Editing a minibinder against a Neisseriaceae adhesin

The target is an adhesin from the Neisseriaceae, possibly just one domain of it: MPAAILVYAALLLGSTSAAASDNSDILFYCQTANGKQVHIQQHGGNVRYRFGKNLVHSELEFTQPKTQVYHRNFTVDDNGYRAHARQMWLHNGNADYVTTVLYLSKGTVYSLSVYHDGKYAEISCQRRHAFENITLIDALPELPDDF

The starting design is a 94-residue minibinder: MSIAEKIKEGLKDSFDKVTIQEIDPDNPDKAIIFAEKDDEDTIVTASINKEEGEYYAVLLLFRKSDGDSLVLASGLALNSDEEIAEVVEIIKNL

Predicted structure:
């Protein structure tokens, strides 16, 4: 089948070019209240986390398979009303790095939390200096119940 | 026209390919615009977000060859045609 051979060759060439282009996207970005940056992107089946004042020379950087980056959607109390919340969960060593977006009536709040060795730290993102790709975050696997 | 469509329209003569990606099914004004030239290894992106009734952009560069990206600017206002045109000019001069 000469058409099958040509399709296979075209798929291999198209796959390498298209996979590199189609697989690159930003999931979450924020400038933190202490003047640093969080940058989380997907590429090639992996998710890359960068944190620091200068992301070219980041203070912390790690990559993990996209299949091990989880999302979680839930509700929180907003002065007697139910408000939606969205999280993305990443893991590195003994730490979990969690982005949270709270869709409160008074405005959307973006933050980063770190859980490490039983300790918890949280920092807010600066207003108008944050971004999330809801479509891509919601396509991540759901956080397991036993996590 | 949406903010994303206005930005795309402003970039169409300066780039070989300009596309819009939806990022929030409940708010079509939140989007990513991708602008690229065929002979360059970079894609300029403008990520449109909304907070408290106001729109703003985060601008990024993606490198086609390895997918790496850098944030160029954030907090760029998009709440008037004048502000949108300013962001278009910033993108064109990257």
């Amino acid at each position: 089948m000469p058409a099958a051979i040509l399709v296979y060759a075209a798929l291999l060439l198209g796959s390498t070019s298209a996979a590199a282009s189609d697989n690159s996207d930003i999931l979450f970005y924020c400038q933190t209240a202490n003047g640093k940056q969080v940058h989380i992107q997907q590429h090639g089946g992996n998710v890359r986390y960068r944190f620091g004042k200068n992301l070219v020379h980041s203070e912390l950087e790690f990559t993990q398979p996209k299949t091990q980056v989880y999302h979680r959607n839930f509700t929180v109390d907003d002065n007697g009303y139910r408000a939606h919340a969205r999280q993305m969960w990443l893991h590195n060593g003994n730490a979990d790095y969690v982005t949270t977006v709270l869709y409160l009536s008074k405005g959307t709040v973006y933050s980063l939390s770190v859980y490490h060795d039983g300790k918890y730290a949280e920092i807010s993102c600066q207003r108008r200096h944050a971004f999330e790709n809801i479509t891509l975050i919601d396509a991540l696997p759901e956080l397991p119940d036993d996590f | 026209m949406s903010i994303a469509e206005k930005i795309k329209e402003g970039l169409k003569d300066s780039f070989d390919k300009v596309t819009i990606q939806e990022i929030d099914p409940d708010n079509p004004d939140k989007a990513i615009i991708f602008a690229e030239k065929d002979d360059e290894d970079t894609i300029v992106t403008a990520s449109i977000n909304k907070e408290e009734g106001e729109y703003y952009a985060v601008l990024l560069l993606f490198r086609k060859s390895d997918g790496d990206s850098l944030v160029l600017a954030s907090g760029l206002a998009l709440n008037s045609d004048e502000e949108i045109a300013e962001v278009v000019e910033i993108i064109k001069n990257l």

The site lies mostly on the target's strands. It includes aromatic residues (Tyr29, Phe131), a polar stretch (Gln31, His39, Gln41) and basic residues (Arg48 and Arg50, plus Arg127 and Arg128 in a loop). The binder meets it with its own strands and loops. All structures and binding outcomes here are computed, not measured, and may be mistaken. Each mutant is made from the current lead, initially the starting design, and compared with it.

Problem: What does S69K do in the binder's fifth strand?

Solution: Predicted affinity is far lower. Ser69 hydrogen bonds to the target's His39 and Gln41, and through its backbone to Arg50. With lysine, the model cannot place the binder reliably. A long, positive side chain probably fits poorly in this polar spot beside an arginine.

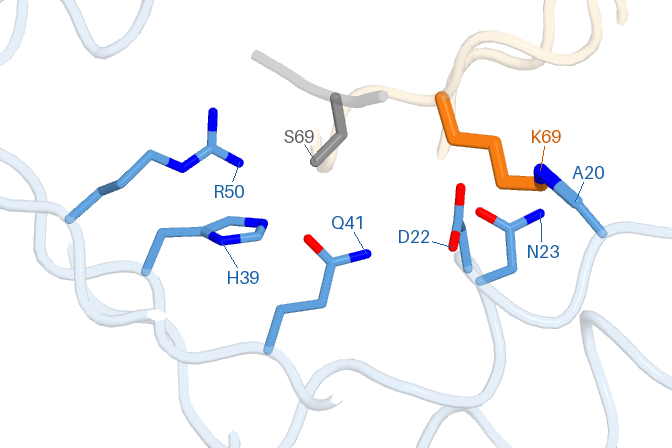
S69K near the target's His39, Gln41 and Arg50, with the old side chain gray, the new one orange and target residues blue. In every panel, a dashed line is a polar contact in that particular model; the text follows the consensus of the predictions, so the two can differ.

Problem: How does E54R, a charge reversal in the fourth strand, fare?

Solution: The mutant is less likely to bind, by the model. Glu54 forms a salt bridge with the target's Arg128, while Arg54 finds no lasting partner. Nearby hydrogen bonds rearrange, with the binder's Gly75 switching from Arg128 to His129. Trading an attraction for like charges is the probable cost.

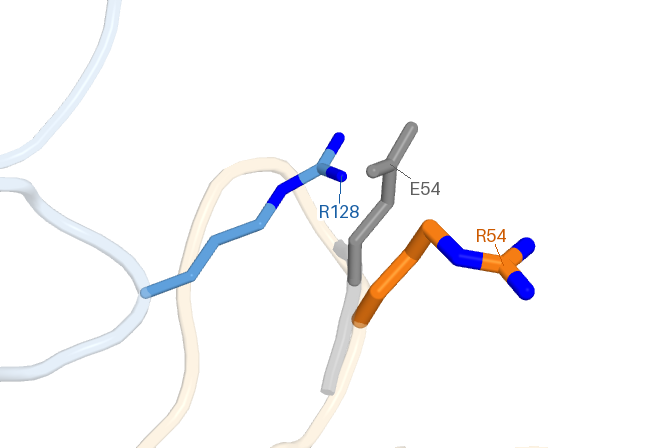
E54R beside the target's Arg128.

Problem: What happens with V71K, in the fifth strand?

Solution: Predicted affinity drops sharply. Val71 rests against the target's Tyr29, and the lysine mutant has no dependable docked position. A compact hydrophobic group seems to suit that ring better than a flexible, charged one.

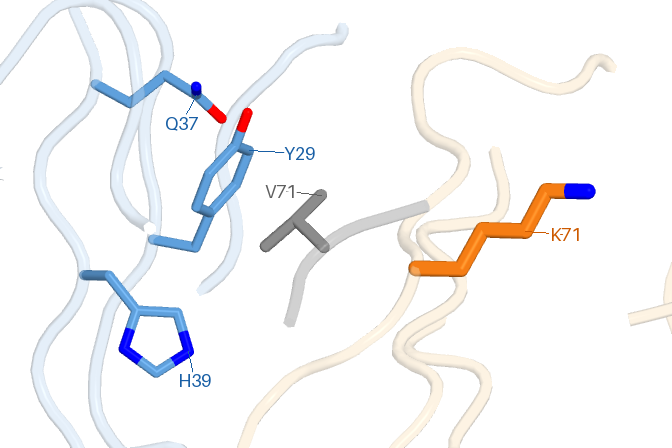
V71K laid onto the earlier pose, with the target's Tyr29, Gln37 and His39.

Problem: Does I32L, which moves a branch point in the second strand, matter?

Solution: Yes, predicted affinity is lower. Ile32 packs against the target's Phe131, whereas leucine only grazes Phe131 and Asn133. The binder shifts: its Leu60 reaches Phe131, but its Ile23 loses that ring and a backbone hydrogen bond to Thr135. Shape appears to count here as well as hydrophobicity.

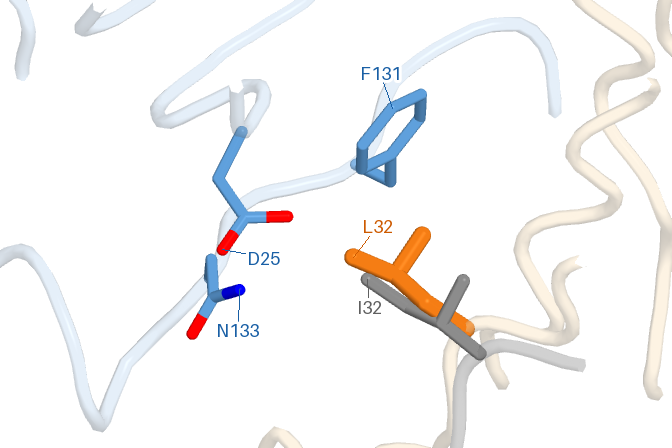
I32L with the target's Asp25, Phe131 and Asn133.

Problem: What comes of S74N, further along the fifth strand?

Solution: By the model, binding becomes less likely. Asparagine keeps serine's hydrogen bonds to the target's Gln31 and His129 and adds packing on His129. However, the binder moves, its Phe62 leaving Asp25 and its Ser69 losing the bond to Gln41. The larger side chain may fit locally at the expense of distant contacts.

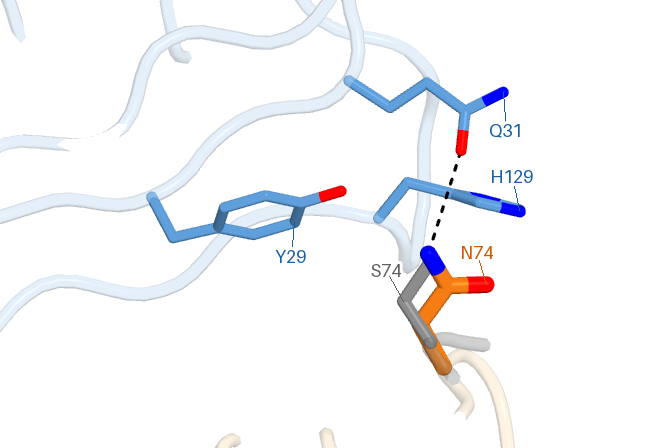
S74N among the target's Tyr29, Gln31 and His129.

Problem: What is the effect of I23T, in the loop after the first strand?

Solution: Predicted affinity is higher, and I23T joins the current lead. Like isoleucine, threonine packs on the target's Phe131 and Asn133, and its backbone pairs with Ile134 and Thr135. Elsewhere, the binder's Asn49 gains packing on Phe131, and its Tyr56 moves a hydrogen bond from Ala130 to Arg128. The unchanged contacts at position 23 do not themselves explain the gain.

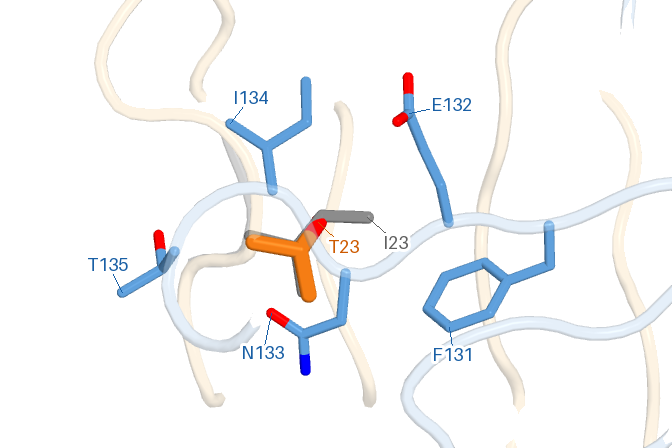
I23T along the target's Phe131 to Thr135.

Problem: And T23S, which removes a methyl group at the same position?

Solution: Predicted affinity is about the same, so threonine stays. Serine retains the packing and the backbone pairing with the target's Ile134 and Thr135, though a further hydrogen bond to Thr135 disappears. This loop seems to rely more on its backbone than on side-chain bulk.

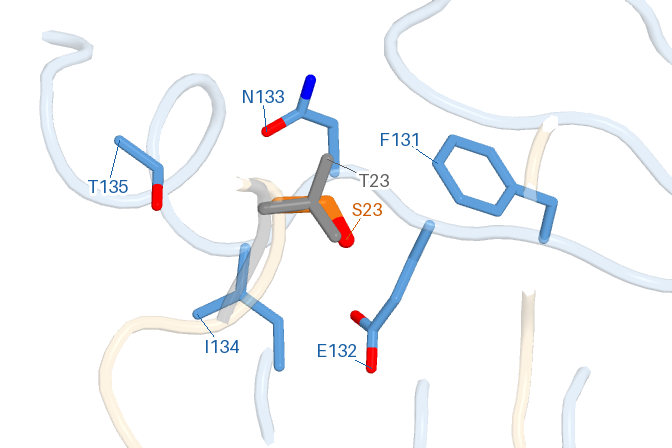
T23S along the target's Phe131 to Thr135.

Problem: How does the third strand take E51K?

Solution: This mutant is much less likely to bind, by the model. Glu51 lies against the target's Tyr110 and Arg127 and hydrogen bonds to the backbone of Arg128. Lysine leaves no trustworthy arrangement of the complex, plausibly because it brings positive charge toward those arginines.

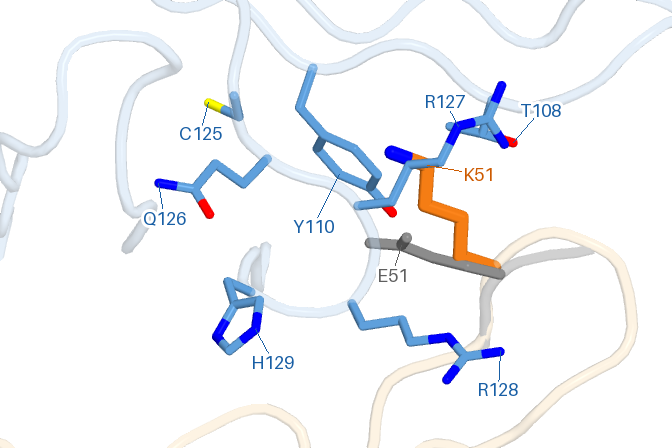
E51K laid onto the earlier pose, near the target's Tyr110, Arg127 and Arg128.

Problem: What does Q21Y do in the first strand?

Solution: It brings a large fall in predicted affinity. In the current lead, Gln21 hydrogen bonds to the target's Asp25 and Asn133, but tyrosine holds no consistent contact. The binder shifts, and its Glu51 loses packing on Tyr110 and its Tyr56 the bond to Arg128. A rigid ring probably cannot reproduce the amide's bonding geometry.

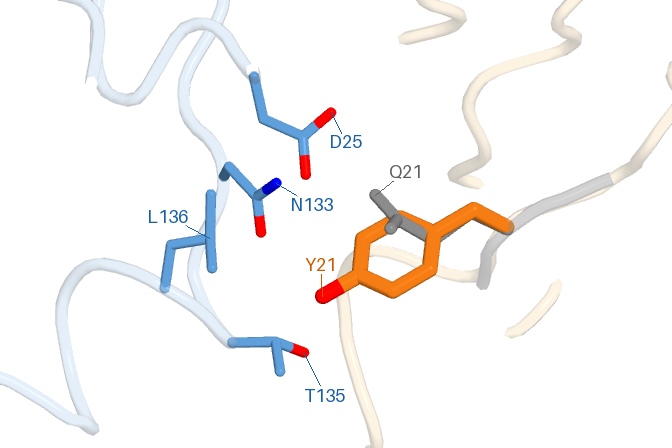
Q21Y with the old binder laid onto the new pose, near the target's Asp25, Asn133 and Thr135.

Problem: Back in the third strand, what about E51N?

Solution: The model rates this mutant more likely to bind, and it becomes the current lead, keeping I23T. Asn51 gives up glutamate's contacts, instead packing on the target's Thr108 and hydrogen bonding to its backbone. The binder's Tyr56 returns its hydrogen bond from Arg128 to Ala130. Negative charge is evidently unnecessary here, and a shorter, neutral side chain may sit more comfortably.

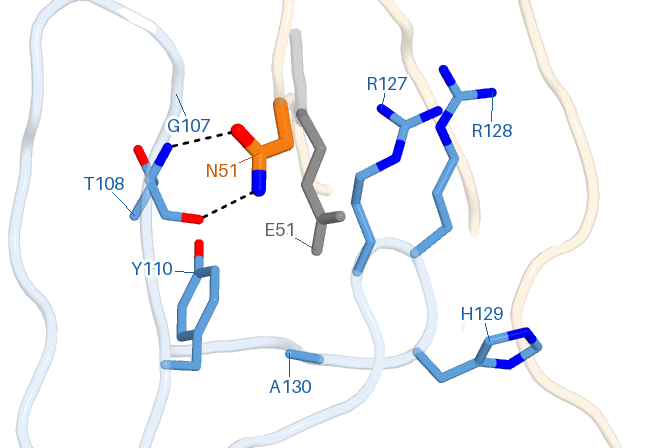
E51N near the target's Thr108, Tyr110, Arg127 and Arg128.

Problem: What follows from V71A, which trims a fifth-strand side chain?

Solution: Predicted affinity is much lower. Alanine does not maintain valine's contact with the target's Tyr29, and the binder repositions. Its Leu60 leaves His39, while its Thr23 and Asp66 lose backbone hydrogen bonds to Thr135 and His43. Together with V71K, this suggests the position needs enough nonpolar bulk to reach the ring.

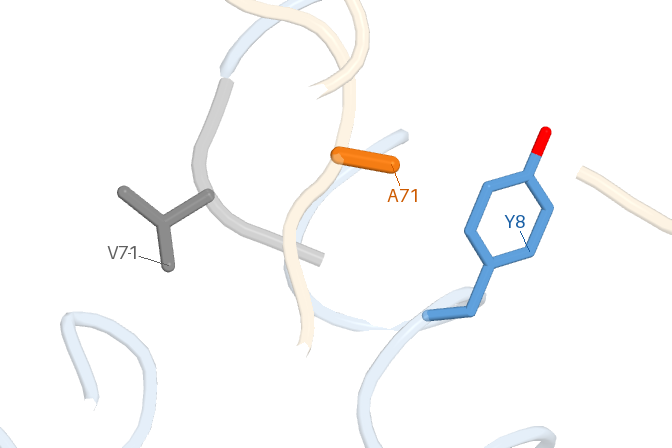
V71A with the old binder laid onto the new pose, showing the target's Tyr8.

Problem: How does G75F, adding a ring to the fifth strand, turn out?

Solution: Binding is far less likely, by the model. Gly75 makes a backbone-to-backbone hydrogen bond with the target's Arg128, and with phenylalanine no convincing complex emerges. So close an approach of the main chains probably leaves no room for a ring.

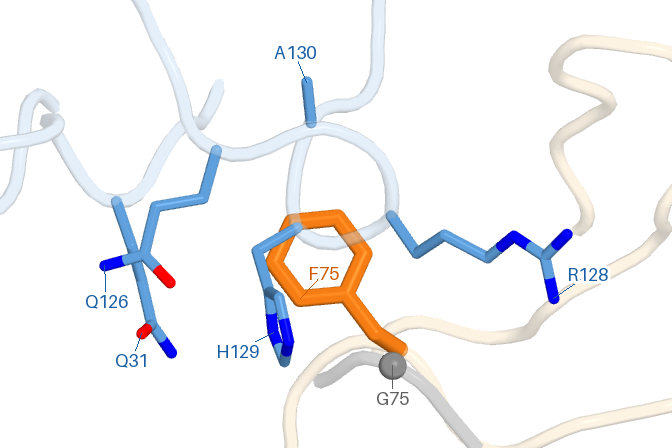
G75F laid onto the earlier pose, near the target's Gln31, Arg128 and His129.

Problem: What does K30R, in the second strand, change?

Solution: Predicted affinity is essentially unchanged, and the edit is not kept. Lys30 just brushes the target's Ile134, while arginine hydrogen bonds to the backbone of Glu132. A new bond at the rim may add little when water can satisfy the same groups.

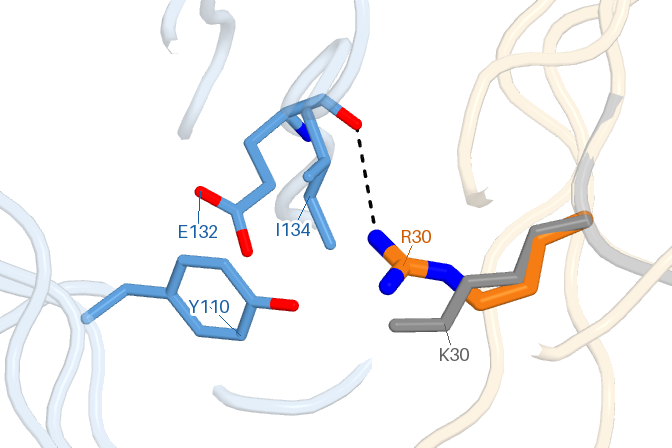
K30R with the old binder laid onto the new pose, near the target's Glu132 and Ile134.

Problem: What happens when N51V puts a hydrophobic residue in the third strand?

Solution: The mutant is about as likely to bind, by the model, so asparagine remains. Valine swaps the contacts with the target's Thr108 for packing on Arg127. The binder's Tyr56 switches from Ala130 to Arg128, and its Gly75 loses the backbone pairing with Arg128. The Thr108 bond therefore looks dispensable, and what asparagine and valine share is modest size without charge.

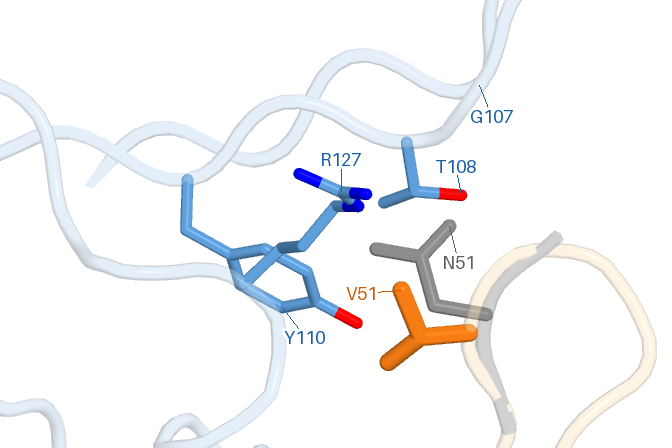
N51V near the target's Thr108, Tyr110 and Arg127.

Problem: What is the result of S47A, also in the third strand?

Solution: Predicted affinity rises, and the edit is carried forward. Both serine and alanine pack on the target's Phe131, but a methyl group plausibly suits the ring better than a hydroxyl that must shed water. Elsewhere, the binder's Phe62 gains packing on Gln41, Val71 on His39 and Ser74 on Tyr29, while Leu60 leaves His39 and Gly75 loses its pairing with Arg128.

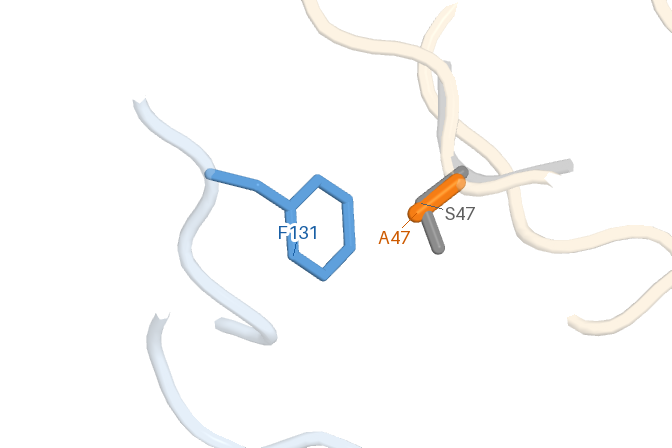
S47A against the target's Phe131.

The best design overall is I23T+S47A+E51N, with a confidently modelled interface and far higher predicted affinity than the start: MSIAEKIKEGLKDSFDKVTIQETDPDNPDKAIIFAEKDDEDTIVTAAINKNEGEYYAVLLLFRKSDGDSLVLASGLALNSDEEIAEVVEIIKNL

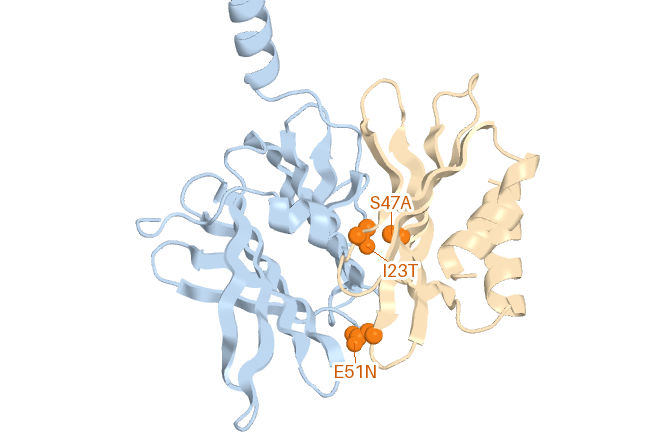
The final complex, with the target pale blue, the binder pale orange and side chains that differ from the start as orange spheres.

The predictions favor closely fitted nonpolar groups on this target's aromatic rings: binder Val71 on Tyr29, and Ile32 and Ala47 on Phe131. They favor the binder's Gln21 for bonding to Asp25 and Asn133, Ser69 beside His39, Gln41 and Arg50, and Ser74 beside Gln31 and His129. Binder position 23 suits threonine or serine, with its backbone paired to Ile134 and Thr135.

Around the target's arginine loop, the model prefers an acid at binder position 54, a modest neutral residue at 51 and glycine at 75. The binder's Glu52 and Asp68 also form salt bridges, with Arg127 and Arg48, though neither is tested. The changes the predictions disfavor are positive charge at 51, 54, 69 or 71, aromatic rings at 21 or 75, extra bulk at 74, leucine at 32 and shrinking the valine at 71.